Side-chain substitutions in a nanobody against an X8 domain-containing protein

The target was an X8 domain-containing protein from Mesangiospermae.

Target sequence: MMSPNFPRILLLALSFHALMLQKSEGQFEEWCIADEQTPDDELQRAMDWACGKGGADCSKIQMNQPCYMPNTIRDHASYAFNDYYQKFKHKGATCYFNAAALITDLDPSQHSCKFDYLP

Starting nanobody, numbered sequentially along the chain: QVQLQESGGGLVQSGGSLRLSCAASRNDIIFKLMGWYRQAPGNQRELVASISYSGRPVYVDSVKGRFTISRDIAENTVYLQMNSLNPEDTAVYYCKGLVYADGEQVRYWGKGTQVTVSS

The predicted pose of the binder on its target:
Amino acid sequence: MMSPNFPRILLLALSFHALMLQKSEGQFEEWCIADEQTPDDELQRAMDWACGKGGADCSKIQMNQPCYMPNTIRDHASYAFNDYYQKFKHKGATCYFNAAALITDLDPSQHSCKFDYLP
Amino acid sequence: QVQLQESGGGLVQSGGSLRLSCAASRNDIIFKLMGWYRQAPGNQRELVASISYSGRPVYVDSVKGRFTISRDIAENTVYLQMNSLNPEDTAVYYCKGLVYADGEQVRYWGKGTQVTVSS
């Protein structure tokens, strides 16, 4: 606290601290997974978009890959949605998929299947 | 606009039980996901448990087998039954709800309820 601009520096530090605290409180590690109420046919269409034009890497949900099991449309869609979201969230992507997906604060990784979280 | 109100906190001896409730001020709002979080002094707020609209619960490891989350869809209320409490469970417990509004996910937080576990 030795700056001749202490009031201004303190305001900047408080603003930065408040912004960091706000981001910390609203910046839980978050994943994008399938909404349980979404029918399988809607999940399939959303997953096809995510894996194709959406640019998600869906190689890990293929047979003999780490995220193949459980072999359900819902678990595969959750992986694809999250890969898309984590990669592109800072470029305007949202966890929406025509309401097929939702945000969770609980790491959905299981056994051999790791769901990334990218800061 | 919806408000979440927690109740059921208080002082309890180690080994005791408490049941927290969190009621929404409106029952025409559908929460896709509801959860309990806690914050001890000097710590970040952390997830304790979450429950989906269909009633599927998820727990962090530190509370598995001791805590039970449940919800009443008709009353738009979520509960946390806390058994075998120990002093490390002392915290302010917050309710969180997640809804979709206009293609976005909106989060609501309760004001919190204090839980104090004495040794």

All structures here were modeled, and every effect on binding is a prediction rather than a measurement.

With Tyr100Pro in CDR3, the complex was predicted to be looser than with the starting nanobody, the initial baseline. Tyr100 had rested against target Tyr96 and hydrogen-bonded to the backbone of target Ala101. Proline has neither an aromatic ring nor a hydrogen-bond donor, which may explain why the design could not be placed reliably.

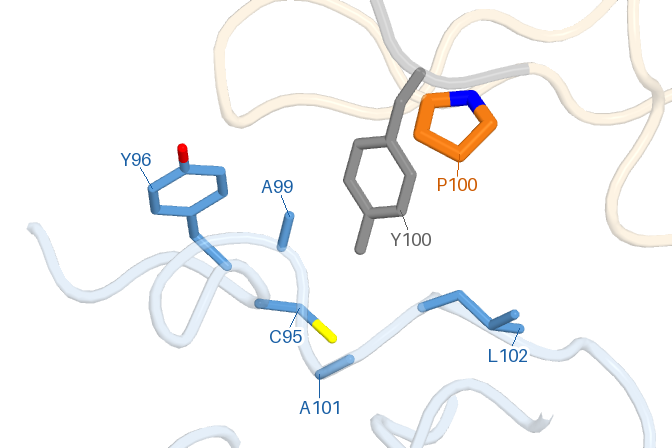
Tyr100Pro near target Tyr96 and Ala101, with the old side chain gray, the new one orange and target residues blue. Here and below, any dashes link polar atoms that lie close in one sampled model; the text counts only contacts that most of the models share.

Against the baseline, Tyr100Trp lost on predicted binding. Tryptophan is aromatic, but it is bulkier and lacks the hydroxyl. No dependable binding geometry emerged, suggesting that aromatic character alone was not enough beside target Tyr96.

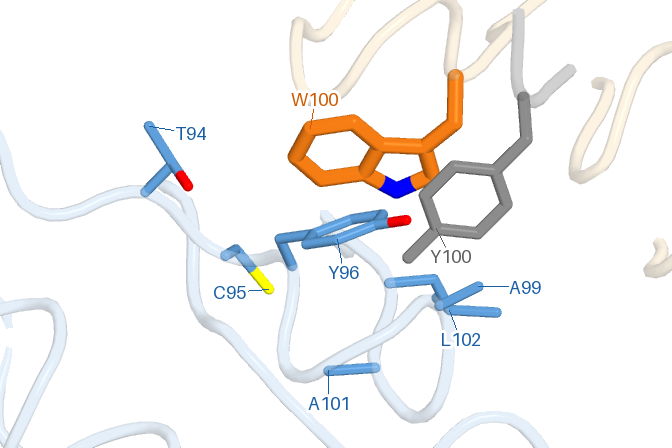
Tyr100Trp near target Cys95, Tyr96 and Ala101.

The pairing of Lys32Tyr in CDR1 with Gly103Asn in CDR3 was predicted to reduce affinity. Lys32 had formed a salt bridge with target Asp35 and a hydrogen bond with target Gln37, while Gly103 only grazed target Tyr96. The new design's position was uncertain. Losing the positive charge was a plausible cause, but the two effects could not be separated.

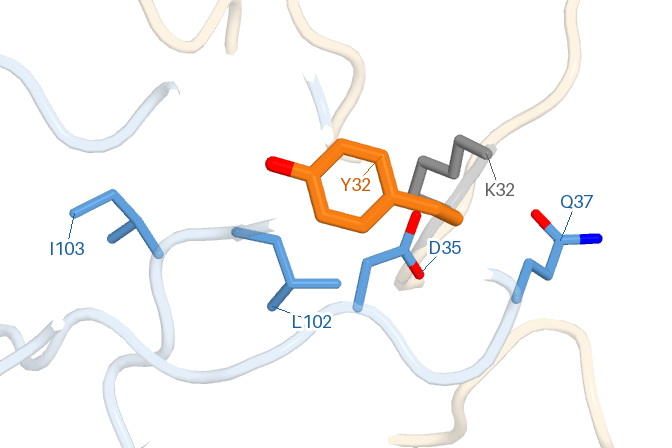
Lys32Tyr, laid onto the baseline pose, near target Asp35 and Gln37.

The complex bearing Gln105Glu in CDR3 was expected to be about as tight as the baseline. Gln105 had hydrogen-bonded to the target backbone at Cys95 and Ile103 and lain against target Leu102 and Ile103. Glutamate keeps the shape but cannot donate hydrogen bonds. With its placement unresolved, contacts could not explain the tie, and glutamine stayed.

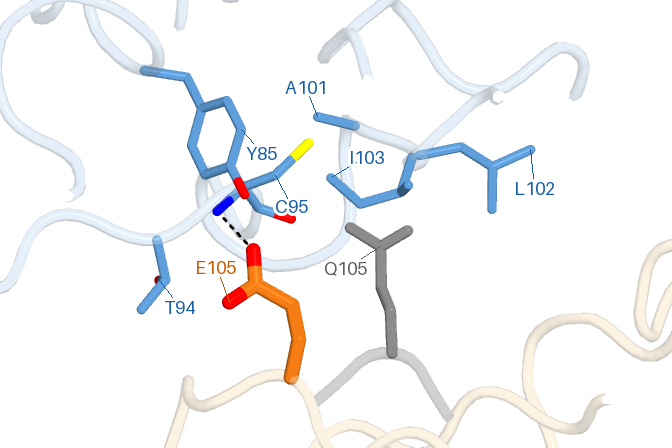
Gln105Glu near target Cys95, Leu102 and Ile103.

Tyr53Arg in CDR2 fell behind the baseline in modeled binding. Tyr53 had leaned on target Gln37, and the arginine design found no settled orientation. Although target Asp35 and Glu36 lay nearby, a flexible cation was apparently a poor substitute for the ring.

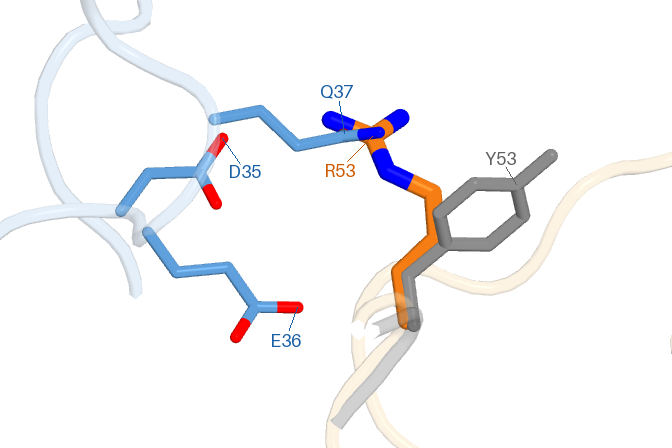
Tyr53Arg, laid onto the baseline pose, near target Asp35, Glu36 and Gln37.

Lys32Gln was computed to be affinity-reducing, and the design's placement was unreliable. Glutamine can hydrogen-bond, as the lysine had to target Gln37, but cannot form the salt bridge with target Asp35. Both designs lacking this charge had thus declined, suggesting that it mattered.

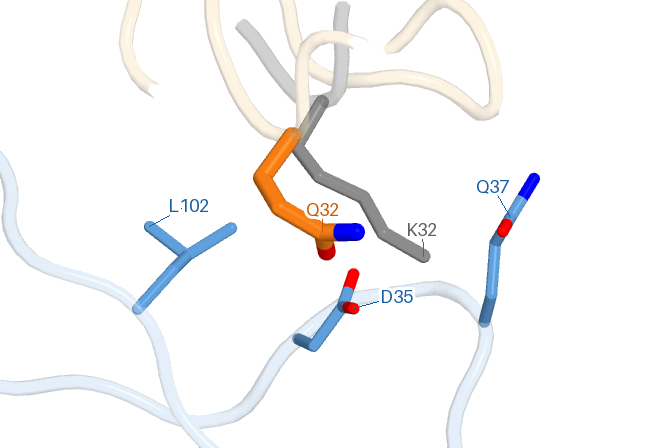
Lys32Gln near target Asp35 and Gln37.

With Tyr53Thr, the modeled complex was looser than the baseline and had no well-defined arrangement. Threonine keeps a hydroxyl but is short and branched. Like arginine, it probably could not reproduce the flat surface that tyrosine presented to target Gln37.

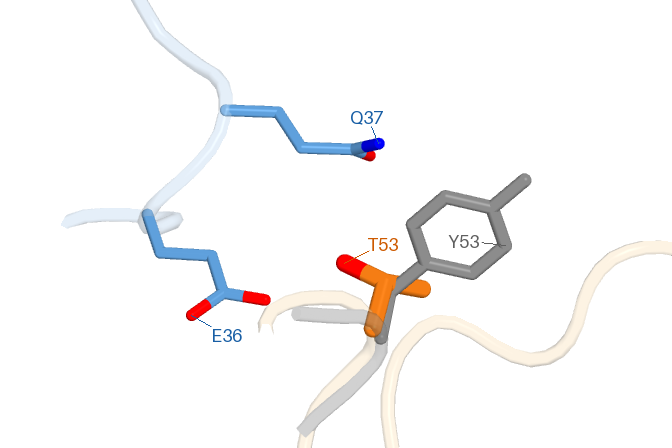
Tyr53Thr, laid onto the baseline pose, near target Glu36 and Gln37.

Compared with the baseline, Ser54Glu in CDR2 lost on expected binding. Ser54 had hydrogen-bonded to target Glu36. The substitution would put a larger, negative side chain beside that carboxylate, so repulsion or crowding may explain why no trustworthy complex was obtained.

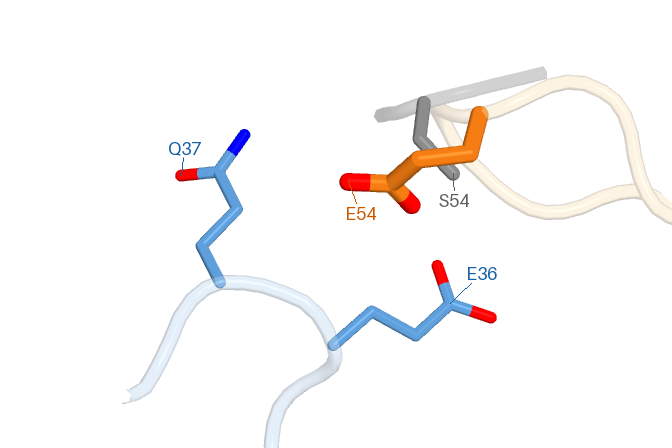
Ser54Glu near target Glu36 and Gln37.

Leu98Val and Gln105Pro, made together in CDR3, were predicted to enhance affinity and gave the new baseline. Leu98 had brushed target Leu102 and Ile103, whereas Val98 made no lasting contact. Pro105 gave up the glutamine's hydrogen bonds but still lay against target Ile103. Binder Tyr100 now bonded to the target backbone at Cys95 and Ile103 instead of Ala101. Binder Gln44 met target Lys23, and binder Lys32 lost its hydrogen bond to target Gln37. Proline may have stiffened the loop favorably, but neither substitution could be credited alone.

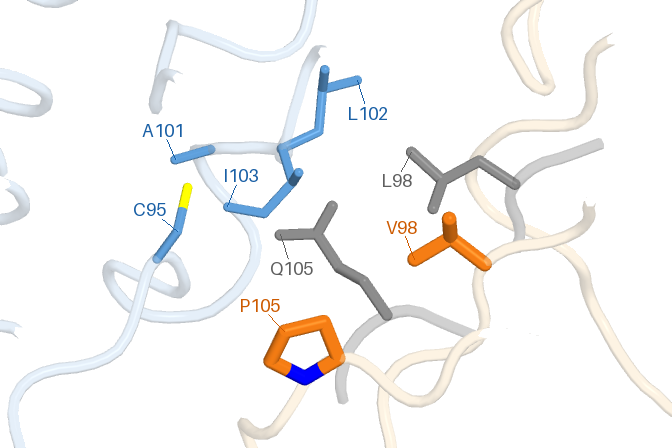
Leu98Val and Gln105Pro near target Cys95, Leu102 and Ile103.

The complex with Gly103Asp was predicted to be looser than this baseline, in which the Gly103 backbone hydrogen-bonded to target Thr94. The design could not be positioned with certainty. A carboxylate is costly to strip of water and may have been ill suited to the neighborhood of target Tyr96.

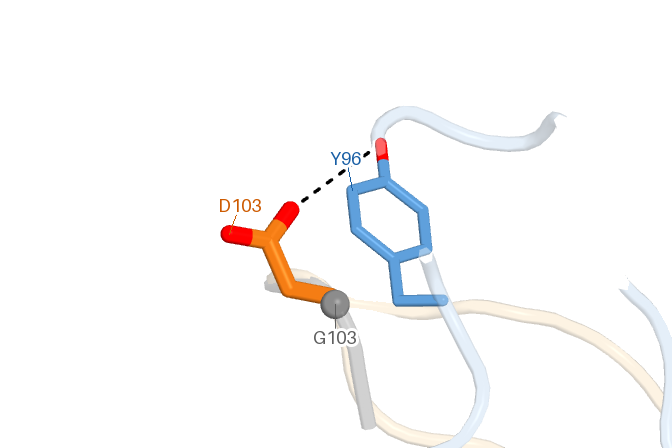
Gly103Asp near target Tyr96.

Gly103Ser beat the baseline on computed binding and was carried forward. The backbone hydrogen bond to target Thr94 gave way to packing against target Tyr96. Small and uncharged, serine seemed to add contact with the ring without the burden of aspartate.

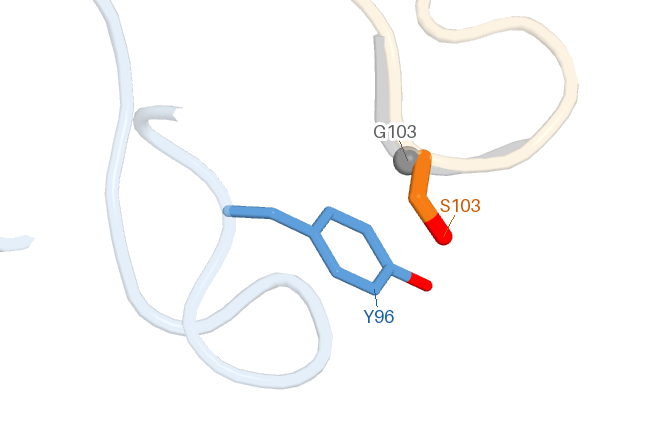
Gly103Ser near target Tyr96.

Lys96Phe in CDR3 was predicted to reduce affinity sharply. Lys96 had formed a salt bridge with target Asp105, and without it no convincing complex was found. Phenylalanine would leave that carboxylate facing a bulky nonpolar ring, which suggested that the charge pair was an important anchor.

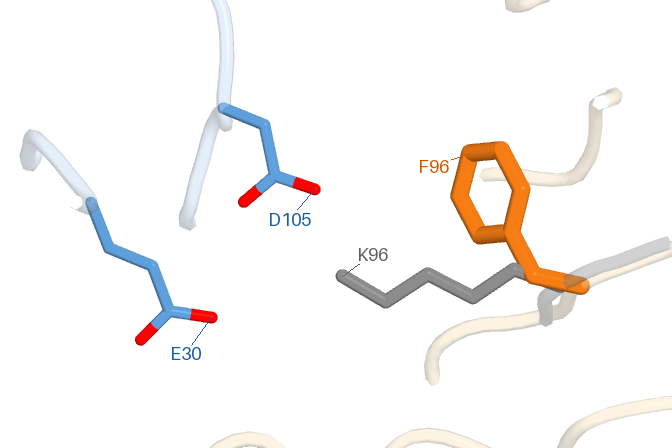
Lys96Phe, laid onto the baseline pose, near target Glu30 and Asp105.

With Ser52Leu in CDR2, the complex was expected to be looser than the baseline. Ser52 had both touched and hydrogen-bonded to target Glu36. Leucine lay against target Glu36 and Leu102 but could not make that bond, a likely cost. Elsewhere, binder Lys96 gained a salt bridge with target Glu30, while framework Gln39 and Arg45 lost contact with target Ser24.

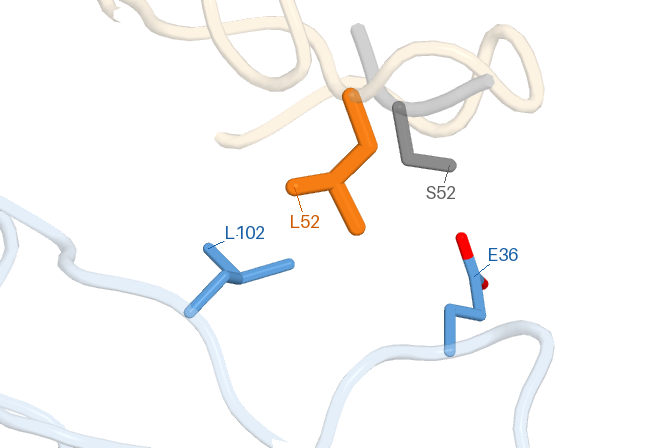
Ser52Leu near target Glu36 and Leu102.

Against the baseline, Val98Tyr won on predicted binding and was retained. Where valine had made no steady contact, tyrosine packed against target Ile103 and hydrogen-bonded to its backbone, apparently supplying both reach and a polar tip. Binder Lys32 gained a hydrogen bond to the backbone of target Ala99 and contact with target Leu102, and binder Tyr100 settled against target Cys95. The framework contacts with target Ser24 vanished here too, so they were probably dispensable.

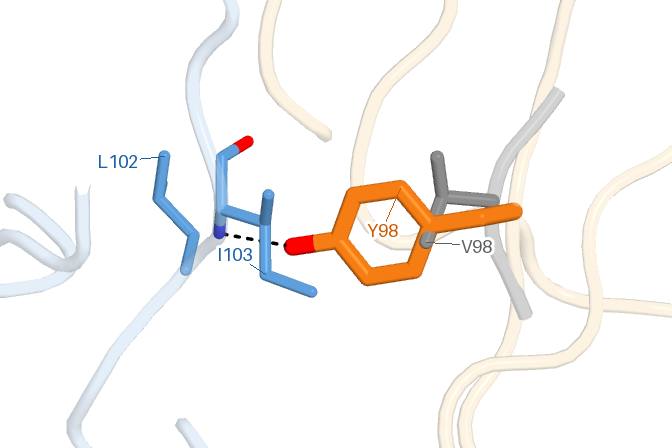
Val98Tyr near target Leu102 and Ile103.

Ser54Gly was computed to be affinity-enhancing and joined the baseline. Serine had hydrogen-bonded to target Glu36 and touched target Glu36 and Gln37, whereas glycine bonded to Gln37 through its own backbone. Removing the side chain may have let CDR2 sit more comfortably, consistent with the earlier decline with glutamate.

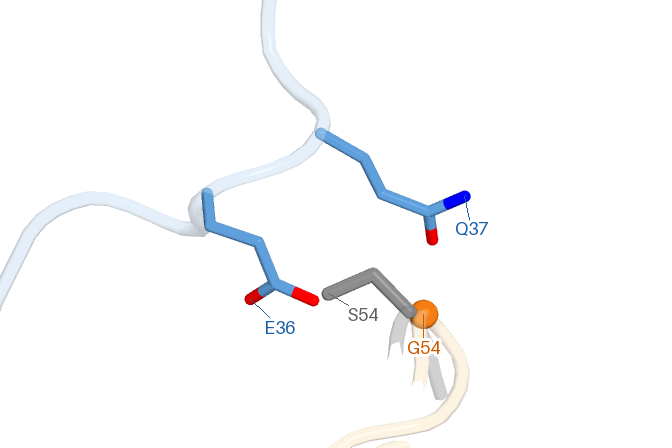
Ser54Gly near target Glu36 and Gln37.

The complex bearing Tyr53His and Gly54Val was predicted to be far looser than the baseline. Tyr53 had by then only skimmed target Gln37, while His53 touched and hydrogen-bonded to target Asp35 and Gln37. Val54 lay against target Glu36 and Gln37 but lacked the glycine's backbone bond. The added contacts did not explain the decline. Branched valine may have strained the loop, although its effect was not isolated.

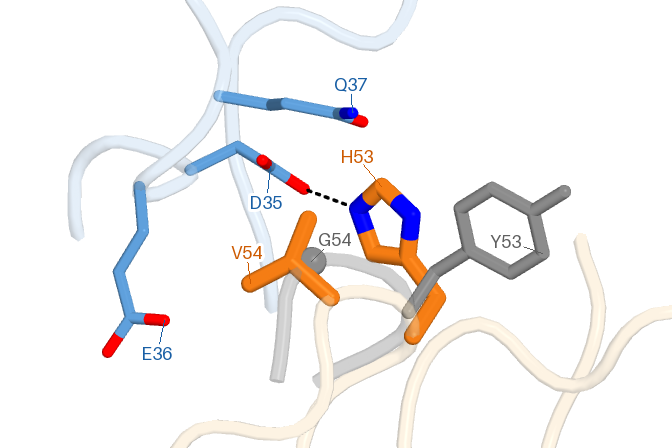
Tyr53His and Gly54Val near target Asp35, Glu36 and Gln37.

Tyr98Met trailed the baseline in modeled binding. Methionine rested on target Leu102, abandoning the tyrosine's packing and backbone hydrogen bond at target Ile103. As with valine, a nonpolar side chain appeared to offer less here than a ring carrying a hydroxyl.

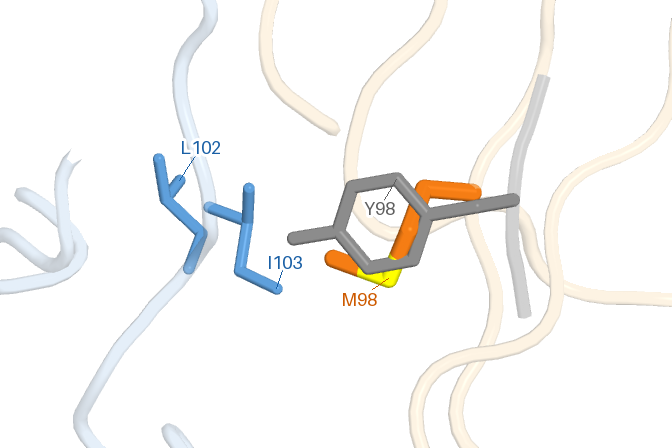
Tyr98Met near target Leu102 and Ile103.

Lys96Pro together with Tyr100Lys was predicted to reduce affinity severely, and no credible binding geometry remained. The pair removed the salt bridge to target Asp105, along with the tyrosine's packing on target Cys95 and Tyr96 and its hydrogen bonds to the target backbone at Cys95 and Ala101. Both positions had been sensitive when changed singly, so either could have contributed.

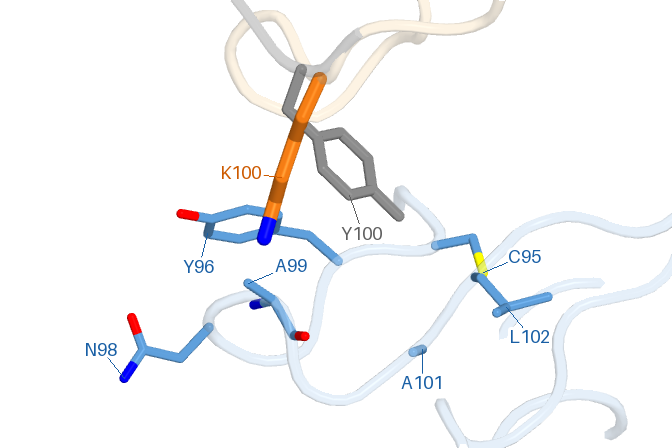
Tyr100Lys, laid onto the baseline pose, near target Cys95, Tyr96 and Ala101.

The best design overall carried Ser54Gly, Leu98Tyr, Gly103Ser and Gln105Pro relative to the start. It was predicted to bind far better than the starting nanobody, with a confidently modeled interface.

Final sequence: QVQLQESGGGLVQSGGSLRLSCAASRNDIIFKLMGWYRQAPGNQRELVASISYGGRPVYVDSVKGRFTISRDIAENTVYLQMNSLNPEDTAVYYCKGYVYADSEPVRYWGKGTQVTVSS

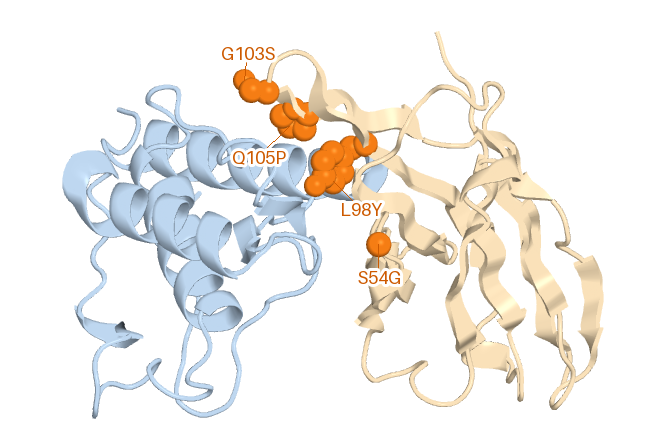
The final complex, with the target pale blue, the binder pale orange and side chains that differ from the start as orange spheres.

For this target, the predictions favored positive charges facing its acidic residues: binder Lys32 at target Asp35 and, especially, binder Lys96 at target Asp105. In CDR3 they favored tyrosines that both packed and bonded to the target backbone, Tyr98 at target Ile103 and Tyr100 at target Cys95, Tyr96 and Ala101. Binder Ser103 suited the ring of target Tyr96, and binder Pro105, introduced only as part of a pair, rested on target Ile103. Facing target Glu36 and Gln37, CDR2 did best with a small hydrogen-bond donor at 52, tyrosine at 53 and glycine at 54.

Other contacts were present but never tested by substitution. Binder Arg107 paired with target Glu30, binder Tyr37, Arg45 and Trp109 lay against target Phe28, and binder Leu47 and Val58 covered target Leu106.

The predictions disfavored removing either lysine, replacing the tyrosines at binder positions 53, 98 or 100, placing leucine at 52, and introducing acidic side chains at 54 or 103. Extra contacts alone were no assurance of tighter predicted binding.